# Side-chain edits in a nanobody against *Aspergillus* eIF5A

The target is eukaryotic translation initiation factor 5A (eIF5A) from *Aspergillus*.

Target sequence: MSDNEVRTHTTFPMTNSDMKKGGHIMIKGRPCKIVEMSTSKTGRHGHAKVHFVGIDIFTGKKLEDIAPSTHTSDVPVVHRAEYRLDGIDDDDEYLLLTDMNGNTKNDVPVPQDDLGLIVKDRLDNGDSSFVTIVSAMGEDACINIREAE

Starting nanobody, numbered sequentially along the chain: QVQLVESGGGLVQAGGSLRLSCAASGFTSSIKATAWFRRAPGKEREFVAAISKIGDRTFYTDSVKGRFTISRDHAKNTVSLQMNSLRPEDTAVYYCAARVRLFKVTSAEGRDYWGQGTRVTVSA

All structures are model-generated, and all effects on binding are predicted from those interfaces rather than measured.

## Round 1: p.Ala33Phe

With p.Ala33Phe in CDR1, the binder is predicted to bind less readily than the starting design. A methyl group gives way to a bulky aromatic side chain, which needs much more room. Neither design has a reliable pose on the target, so contacts cannot explain the decline. The starting design remains the incumbent, the best design so far.

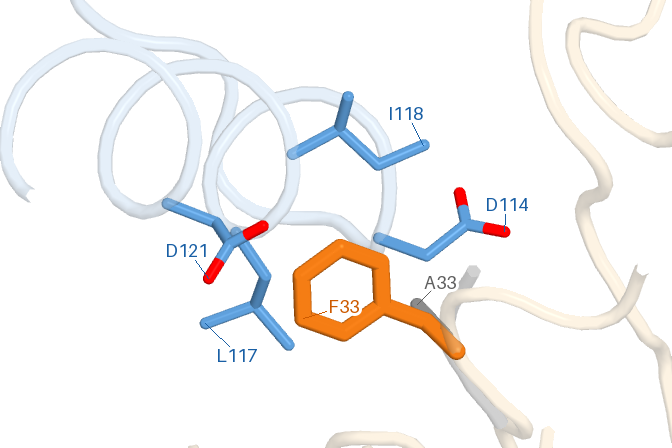
The p.Ala33Phe edit, with the old side chain in gray, the new one in orange, and target residues Asp114, Leu117, Ile118 and Asp121 in blue. These views use one predicted model apiece and draw its polar contacts as dashes; the text follows the consensus of the predictions, so the two can differ.

## Round 2: p.Arg57Trp

Our model estimates that p.Arg57Trp, in CDR2, diminishes binding. Arginine is flexible and can pair with carboxylates, whereas tryptophan offers a rigid, neutral ring system. The lost charge may matter, but the binder's placement is uncertain both before and after the edit. Arg57 is retained.

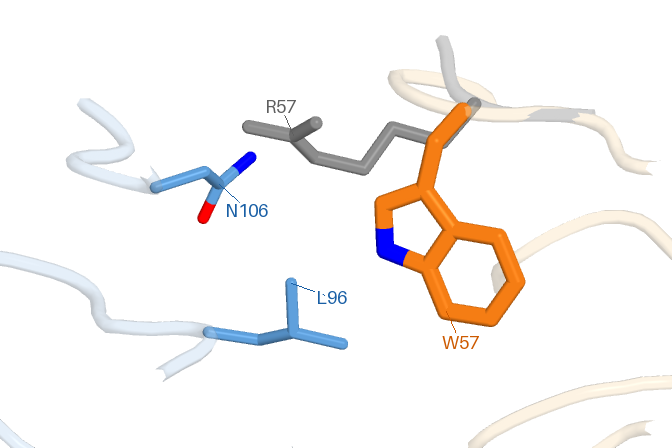
The p.Arg57Trp edit with target Leu96 and Asn106, the old binder superposed on the new pose.

## Round 3: p.Arg99His

The CDR3 edit p.Arg99His is expected to make the nanobody a looser binder than the incumbent. Histidine is shorter than arginine and mostly uncharged at neutral pH, so both reach and charge are reduced. No dependable pose shows which loss counts, and the edit is dropped.

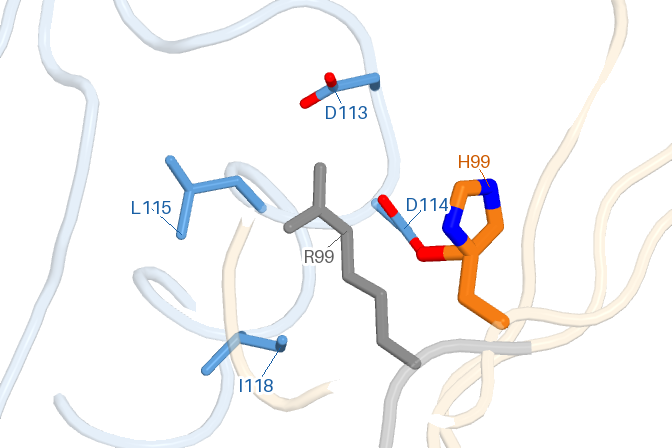
The p.Arg99His edit with target Asp113, Asp114, Leu115 and Ile118.

## Round 4: p.Arg111Tyr

Also in CDR3, p.Arg111Tyr yields a binder computed to grip the target less firmly than the incumbent. Tyrosine can still donate a hydrogen bond, but it cannot form a salt bridge. With both complexes poorly defined, that difference is only a possible cause. The incumbent stands.

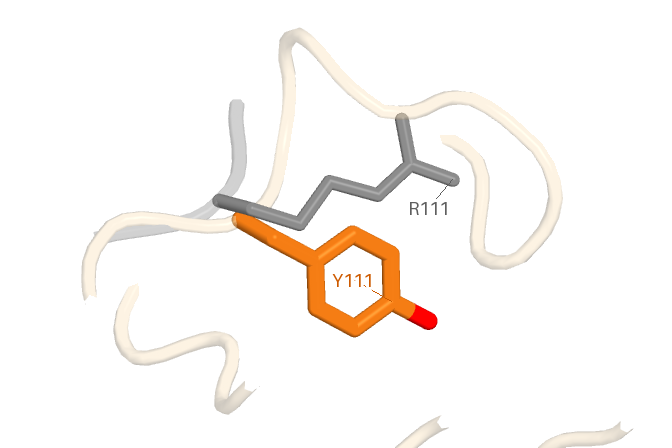
The p.Arg111Tyr edit, with the old binder laid onto the new pose and no target residue near enough to draw.

## Round 5: p.Ala35His

Relative to the incumbent, p.Ala35His is predicted to bind worse. The edit puts a polar ring at the end of CDR1, where alanine takes little space and needs no hydrogen-bond partner. The modelled placements are too uncertain to separate crowding from a polarity mismatch. Ala35 stays.

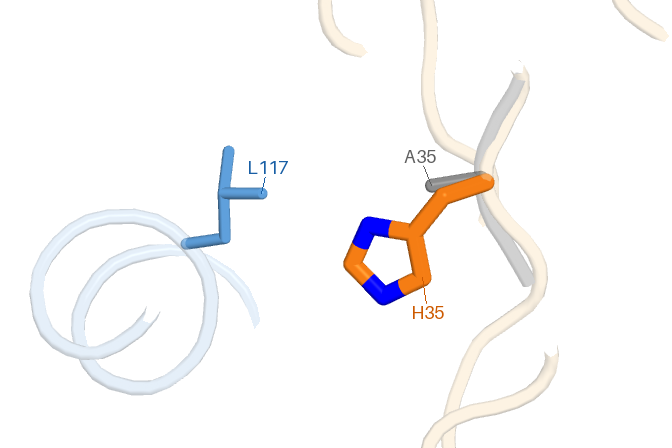
The p.Ala35His edit with target Leu117, the old binder aligned to the new pose.

## Round 6: p.Ala50Trp

In the CDR2 mutant p.Ala50Trp, predicted target binding is diminished. Tryptophan can bury a broad surface, but only where there is space to receive it. Its bulk may be a liability here, although neither design docks convincingly enough to show this. The edit is discarded.

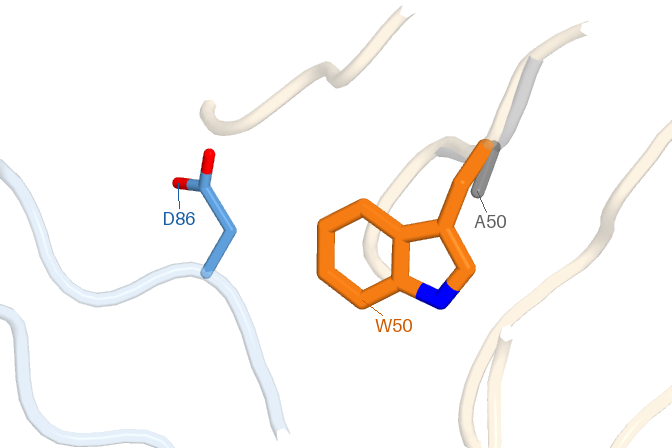
The p.Ala50Trp edit with target Asp86, the old binder overlaid on the new pose.

## Round 7: p.Arg99Tyr

Carrying p.Arg99Tyr, the binder is expected to engage the target less readily than the incumbent. Tyrosine extends further from CDR3 than histidine, yet it also fails to replace arginine. Trustworthy contacts are lacking, but the loss of positive charge is common to both edits. Arg99 is kept.

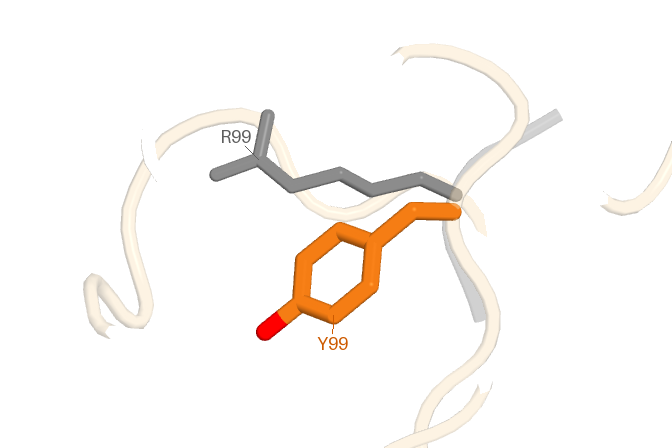
The p.Arg99Tyr edit, with the old binder superposed on the new pose and no target residue within drawing range.

## Round 8: p.Arg99Met

By our model's estimate, p.Arg99Met weakens binding, and the incumbent is unchanged. Methionine preserves a long, flexible chain but lacks the guanidinium group. Since histidine, tyrosine and methionine all fall short, arginine's charged tip probably matters at this CDR3 position. That inference rests on the outcomes alone, as the poses remain unresolved.

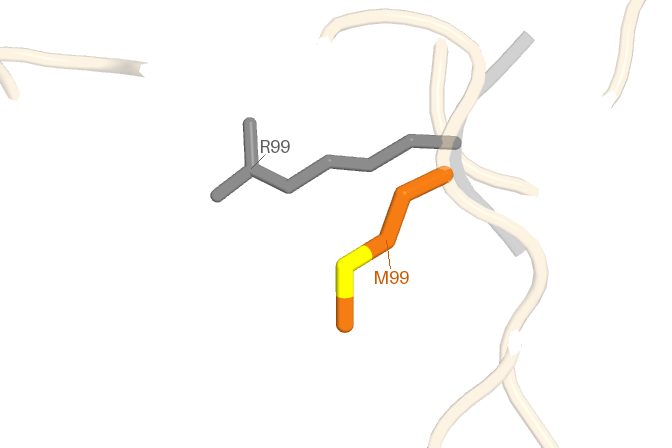
The p.Arg99Met edit, with the old binder aligned to the new pose and no target residue close enough to appear.

## Round 9: p.Ser52Lys

In the predictions, p.Ser52Lys makes a looser binder than the incumbent. A small hydroxyl-bearing residue in CDR2 becomes long and cationic, so adding positive charge is not helpful everywhere. Without a credible pose, the effects of size and charge cannot be told apart. Ser52 remains.

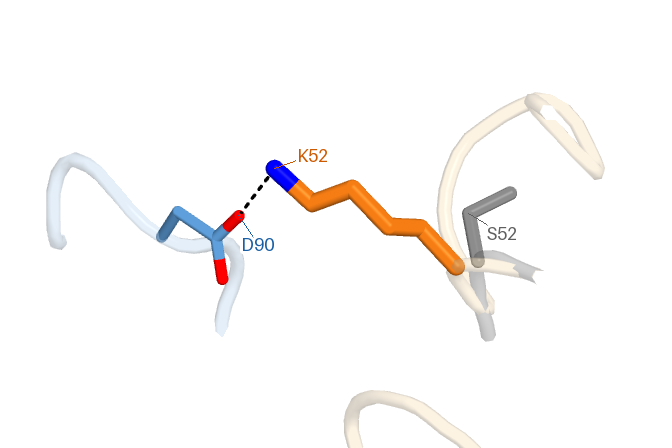
The p.Ser52Lys edit with target Asp90, the old binder laid onto the new pose.

## Round 10: p.Arg57Met

The edit p.Arg57Met yields a weaker modelled grip than the incumbent's and is set aside. Methionine is slimmer than tryptophan, so ring bulk cannot account for both results at this CDR2 position. Removal of the charge fits both, though no reliable contacts confirm it.

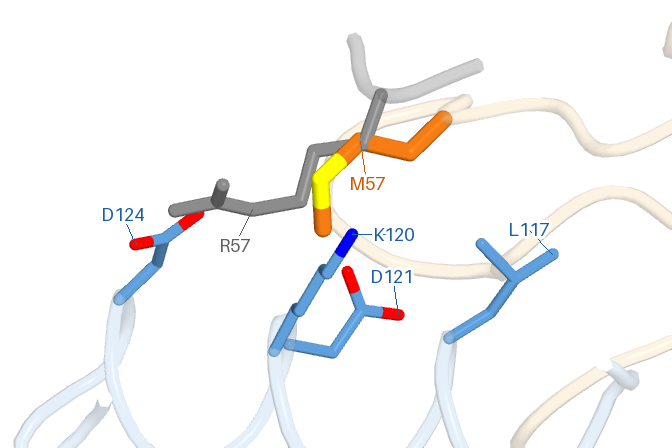
The p.Arg57Met edit with target Leu117, Lys120, Asp121 and Asp124.

## Round 11: p.Arg111Lys

Compared with the incumbent, p.Arg111Lys is computed to bind worse. Lysine keeps the positive charge in CDR3, so charge alone appears insufficient. Like tyrosine, it lacks the planar guanidinium group that can engage several acceptors at once. The uncertain poses leave this explanation open, and Arg111 is retained.

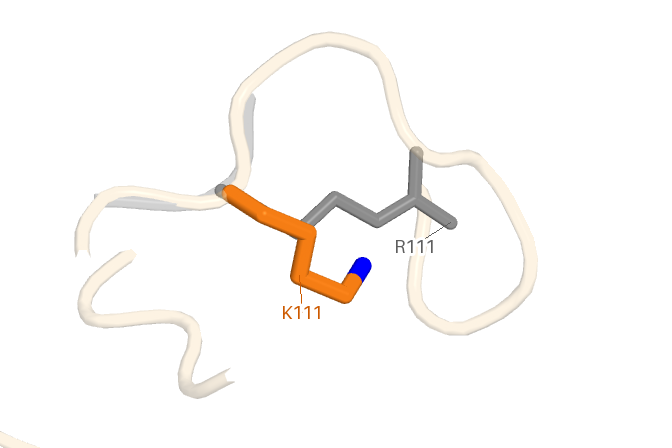
The p.Arg111Lys edit, with the old binder overlaid on the new pose and no target residue near enough to show.

## Round 12: p.Lys32Ile

For the CDR1 mutant p.Lys32Ile, computed target binding is reduced. Isoleucine removes a charge and substitutes a shorter, branched hydrocarbon, so greater hydrophobicity is apparently not enough in this background. Neither model settles on an interface that could explain why. The edit is not carried forward.

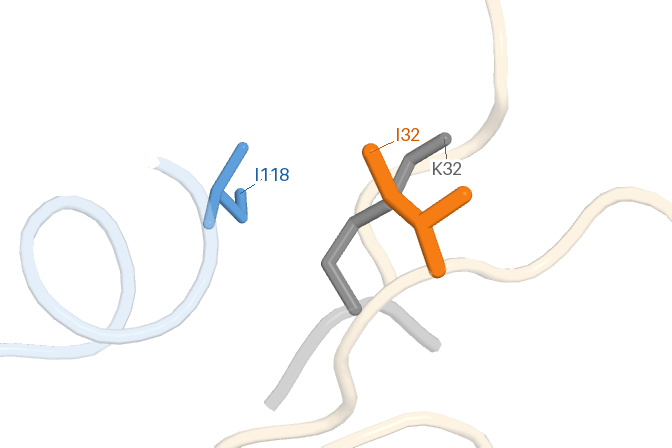
The p.Lys32Ile edit with target Ile118.

## Round 13: p.Thr58Leu

With p.Thr58Leu in CDR2, the binder is predicted to bind less readily than the incumbent. Leucine gives up threonine's hydroxyl and its β-branching, which suits an extended backbone. The cost could lie in the binder's own conformation, but the docking is too doubtful to locate it. Thr58 stays.

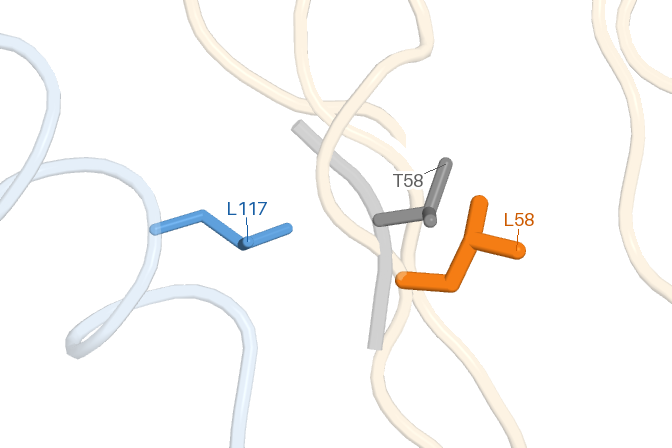
The p.Thr58Leu edit with target Leu117.

## Round 14: p.Phe59Ile

Our model estimates that p.Phe59Ile, in CDR2, greatly boosts binding. With Phe59 the binder has no reliable placement. With Ile59 it takes a defined pose, in which the new side chain rests against target loop residues Gln112 and Asp113 and against Leu117 of the adjoining helix.

Both side chains are hydrophobic, which points to shape as the likely difference. Compact, branched isoleucine may fit beside target Leu117 where a broad phenyl ring would hold the surfaces apart. This variant becomes the incumbent.

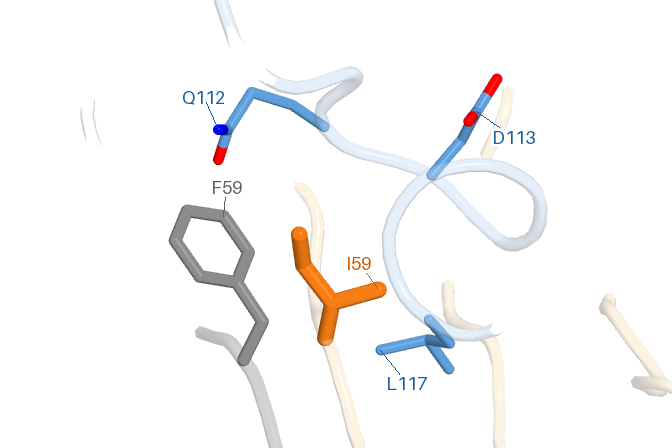
The p.Phe59Ile edit with target Gln112, Asp113 and Leu117.

## Round 15: p.Lys32Trp

Adding p.Lys32Trp is expected to make the nanobody a tighter binder than the incumbent. In CDR1, Lys32 lies against target Ile118 alone. Trp32 keeps that contact and extends to target Arg122 in the helix and Ile145, Arg146 and Glu147 in a strand. Meanwhile, binder Val105 gains packing against target Arg146, and binder Leu102 loses its contact with target Arg122.

The indole seems broad enough to span helix and strand. Removing a positive charge near target arginines may also help, but isoleucine does that without benefit, albeit in the Phe59 background. The new incumbent carries both Ile59 and Trp32.

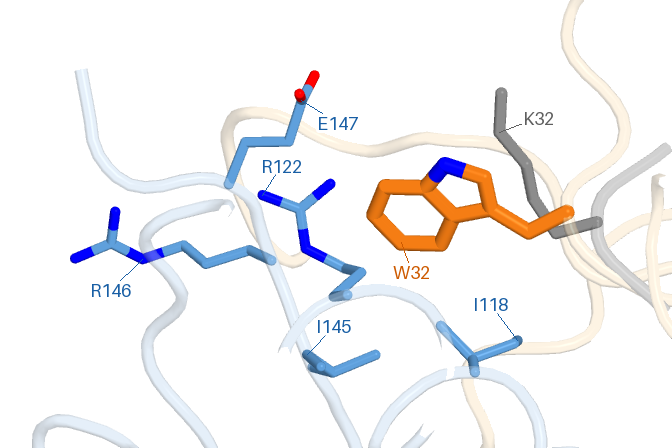
The p.Lys32Trp edit with target Ile118, Arg122, Ile145, Arg146 and Glu147.

## Round 16: p.Ser52Tyr

The edit p.Ser52Tyr yields a binder predicted to grip the target far less firmly than the incumbent. In CDR2, Ser52 only grazes target Leu117 and Asp121, and with tyrosine the complex loses its defined pose.

A light contact need not mean spare room. Both lysine and tyrosine enlarge this position and both do worse, which suggests that it lies too close to the target helix for a large side chain. Ser52 is kept.

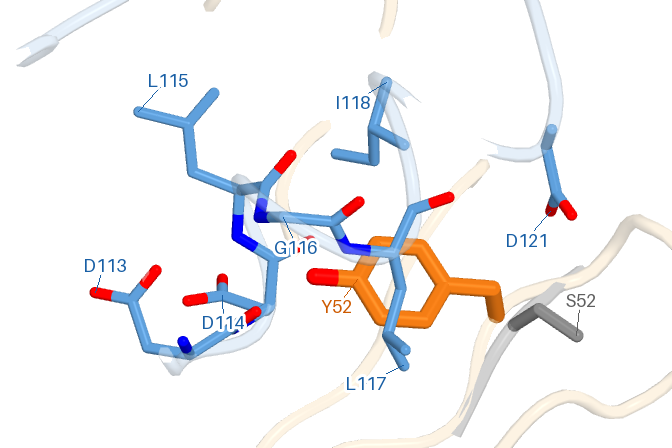
The p.Ser52Tyr variant laid onto the earlier design's pose, with target Asp113 to Ile118 and Asp121.

## Round 17: p.Phe103Gly

Relative to the incumbent, p.Phe103Gly is computed to bind far worse. The Phe103 ring in CDR3 lies against target Glu147 and Glu149, whereas the glycine variant cannot be placed with confidence.

Although glutamates are charged, their methylene groups offer a surface for packing. Glycine removes the ring and also frees the backbone, so lost contact and a more mobile loop may both contribute. The edit is rejected.

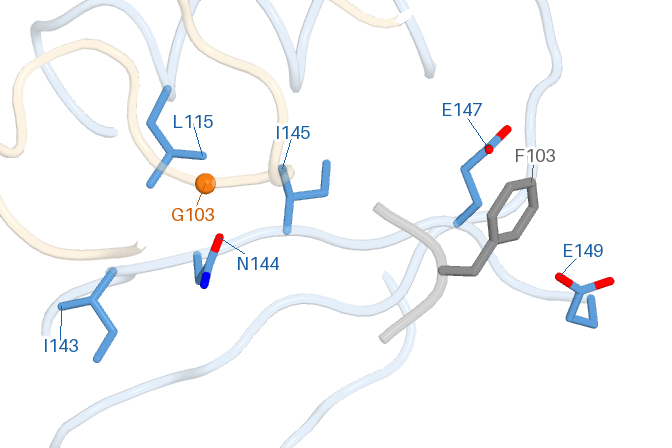
The p.Phe103Gly variant superposed on the earlier design's pose, with target Leu115, Ile143, Asn144, Ile145, Glu147 and Glu149.

## Round 18: p.Trp32Tyr

In the CDR1 mutant p.Trp32Tyr, predicted target binding is diminished. Tyr32 still touches target Ile118 and forms a hydrogen bond to Glu147, but it gives up tryptophan's packing against Arg122, Ile145, Arg146 and Glu147. Binder Leu102 gains contact with target Ile118, while binder Phe103 no longer rests on target Glu147.

The new hydrogen bond apparently does not repay the lost packing, suggesting that the breadth of the ring matters beyond aromatic character itself. Trp32 is retained.

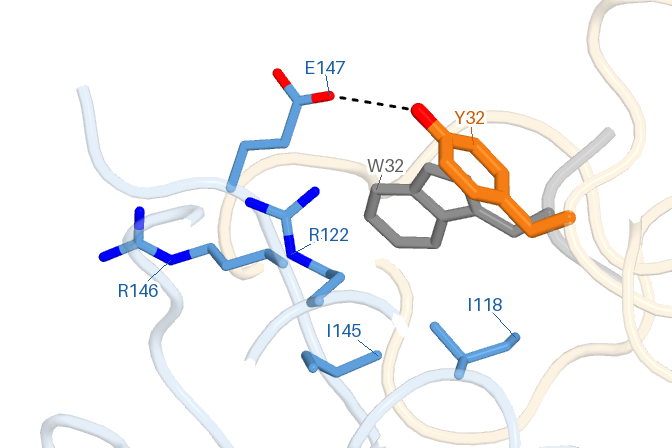
The p.Trp32Tyr edit with target Ile118, Arg122, Ile145, Arg146 and Glu147.

## The design with p.Lys32Trp and p.Phe59Ile

The best design of the series combines p.Lys32Trp and p.Phe59Ile. It is predicted to bind far better than the starting design, and its interface is modelled with moderate confidence.

Final sequence: QVQLVESGGGLVQAGGSLRLSCAASGFTSSIWATAWFRRAPGKEREFVAAISKIGDRTIYTDSVKGRFTISRDHAKNTVSLQMNSLRPEDTAVYYCAARVRLFKVTSAEGRDYWGQGTRVTVSA

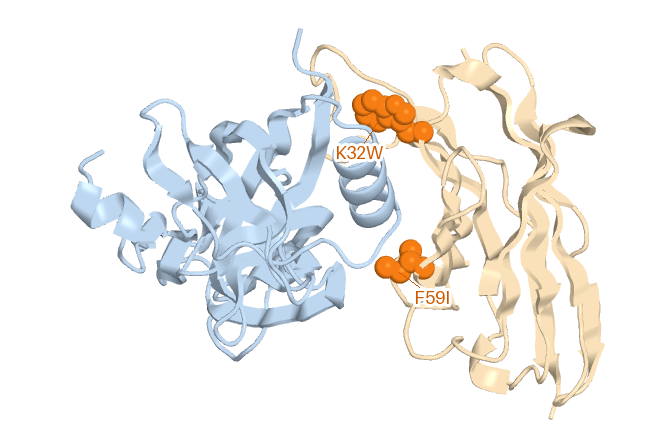
The whole final complex, with the target in pale blue, the binder in pale orange, and the side chains from p.Lys32Trp and p.Phe59Ile as orange spheres.

## What the predictions favor

The predictions favor a binder that covers the target helix from Asp114 to Asp124 and the neighboring strand from Asn144 to Glu147. Packing calls for different shapes at different sites: compact isoleucine at binder position 59 beside target Leu117, broad tryptophan at 32 between helix and strand, and phenylalanine at 103 against target Glu147 and Glu149. Binder Leu102 and Val105 lie against target Arg146, and Leu102 also forms a backbone-to-backbone hydrogen bond with target Glu147.

Binder arginines complement the target's acidic residues. In the final model, Arg57 forms salt bridges with target Asp121 and Asp124, Arg111 with target Asp113 and Asp114, and the untested Arg101 with target Glu147. Binder Arg99 pairs with target Asp114, hydrogen-bonds to Asn144 and lies along Leu115 and Ile118. These contacts plausibly explain why every replacement at 57, 99 and 111 does worse, although those edits are compared in a background without a reliable pose.

Small side chains are favored where the binder faces the helix: Ala33 against target Ile118, Ala35 and Ala50 against target Asp114, and Ser52 beside target Leu117 and Asp121. The predictions argue against enlarging these binder residues, replacing the interface arginines (even with lysine at 111), and placing leucine at 58 or phenylalanine at 59. They likewise disfavor shrinking the ring at 32 or removing the one at 103.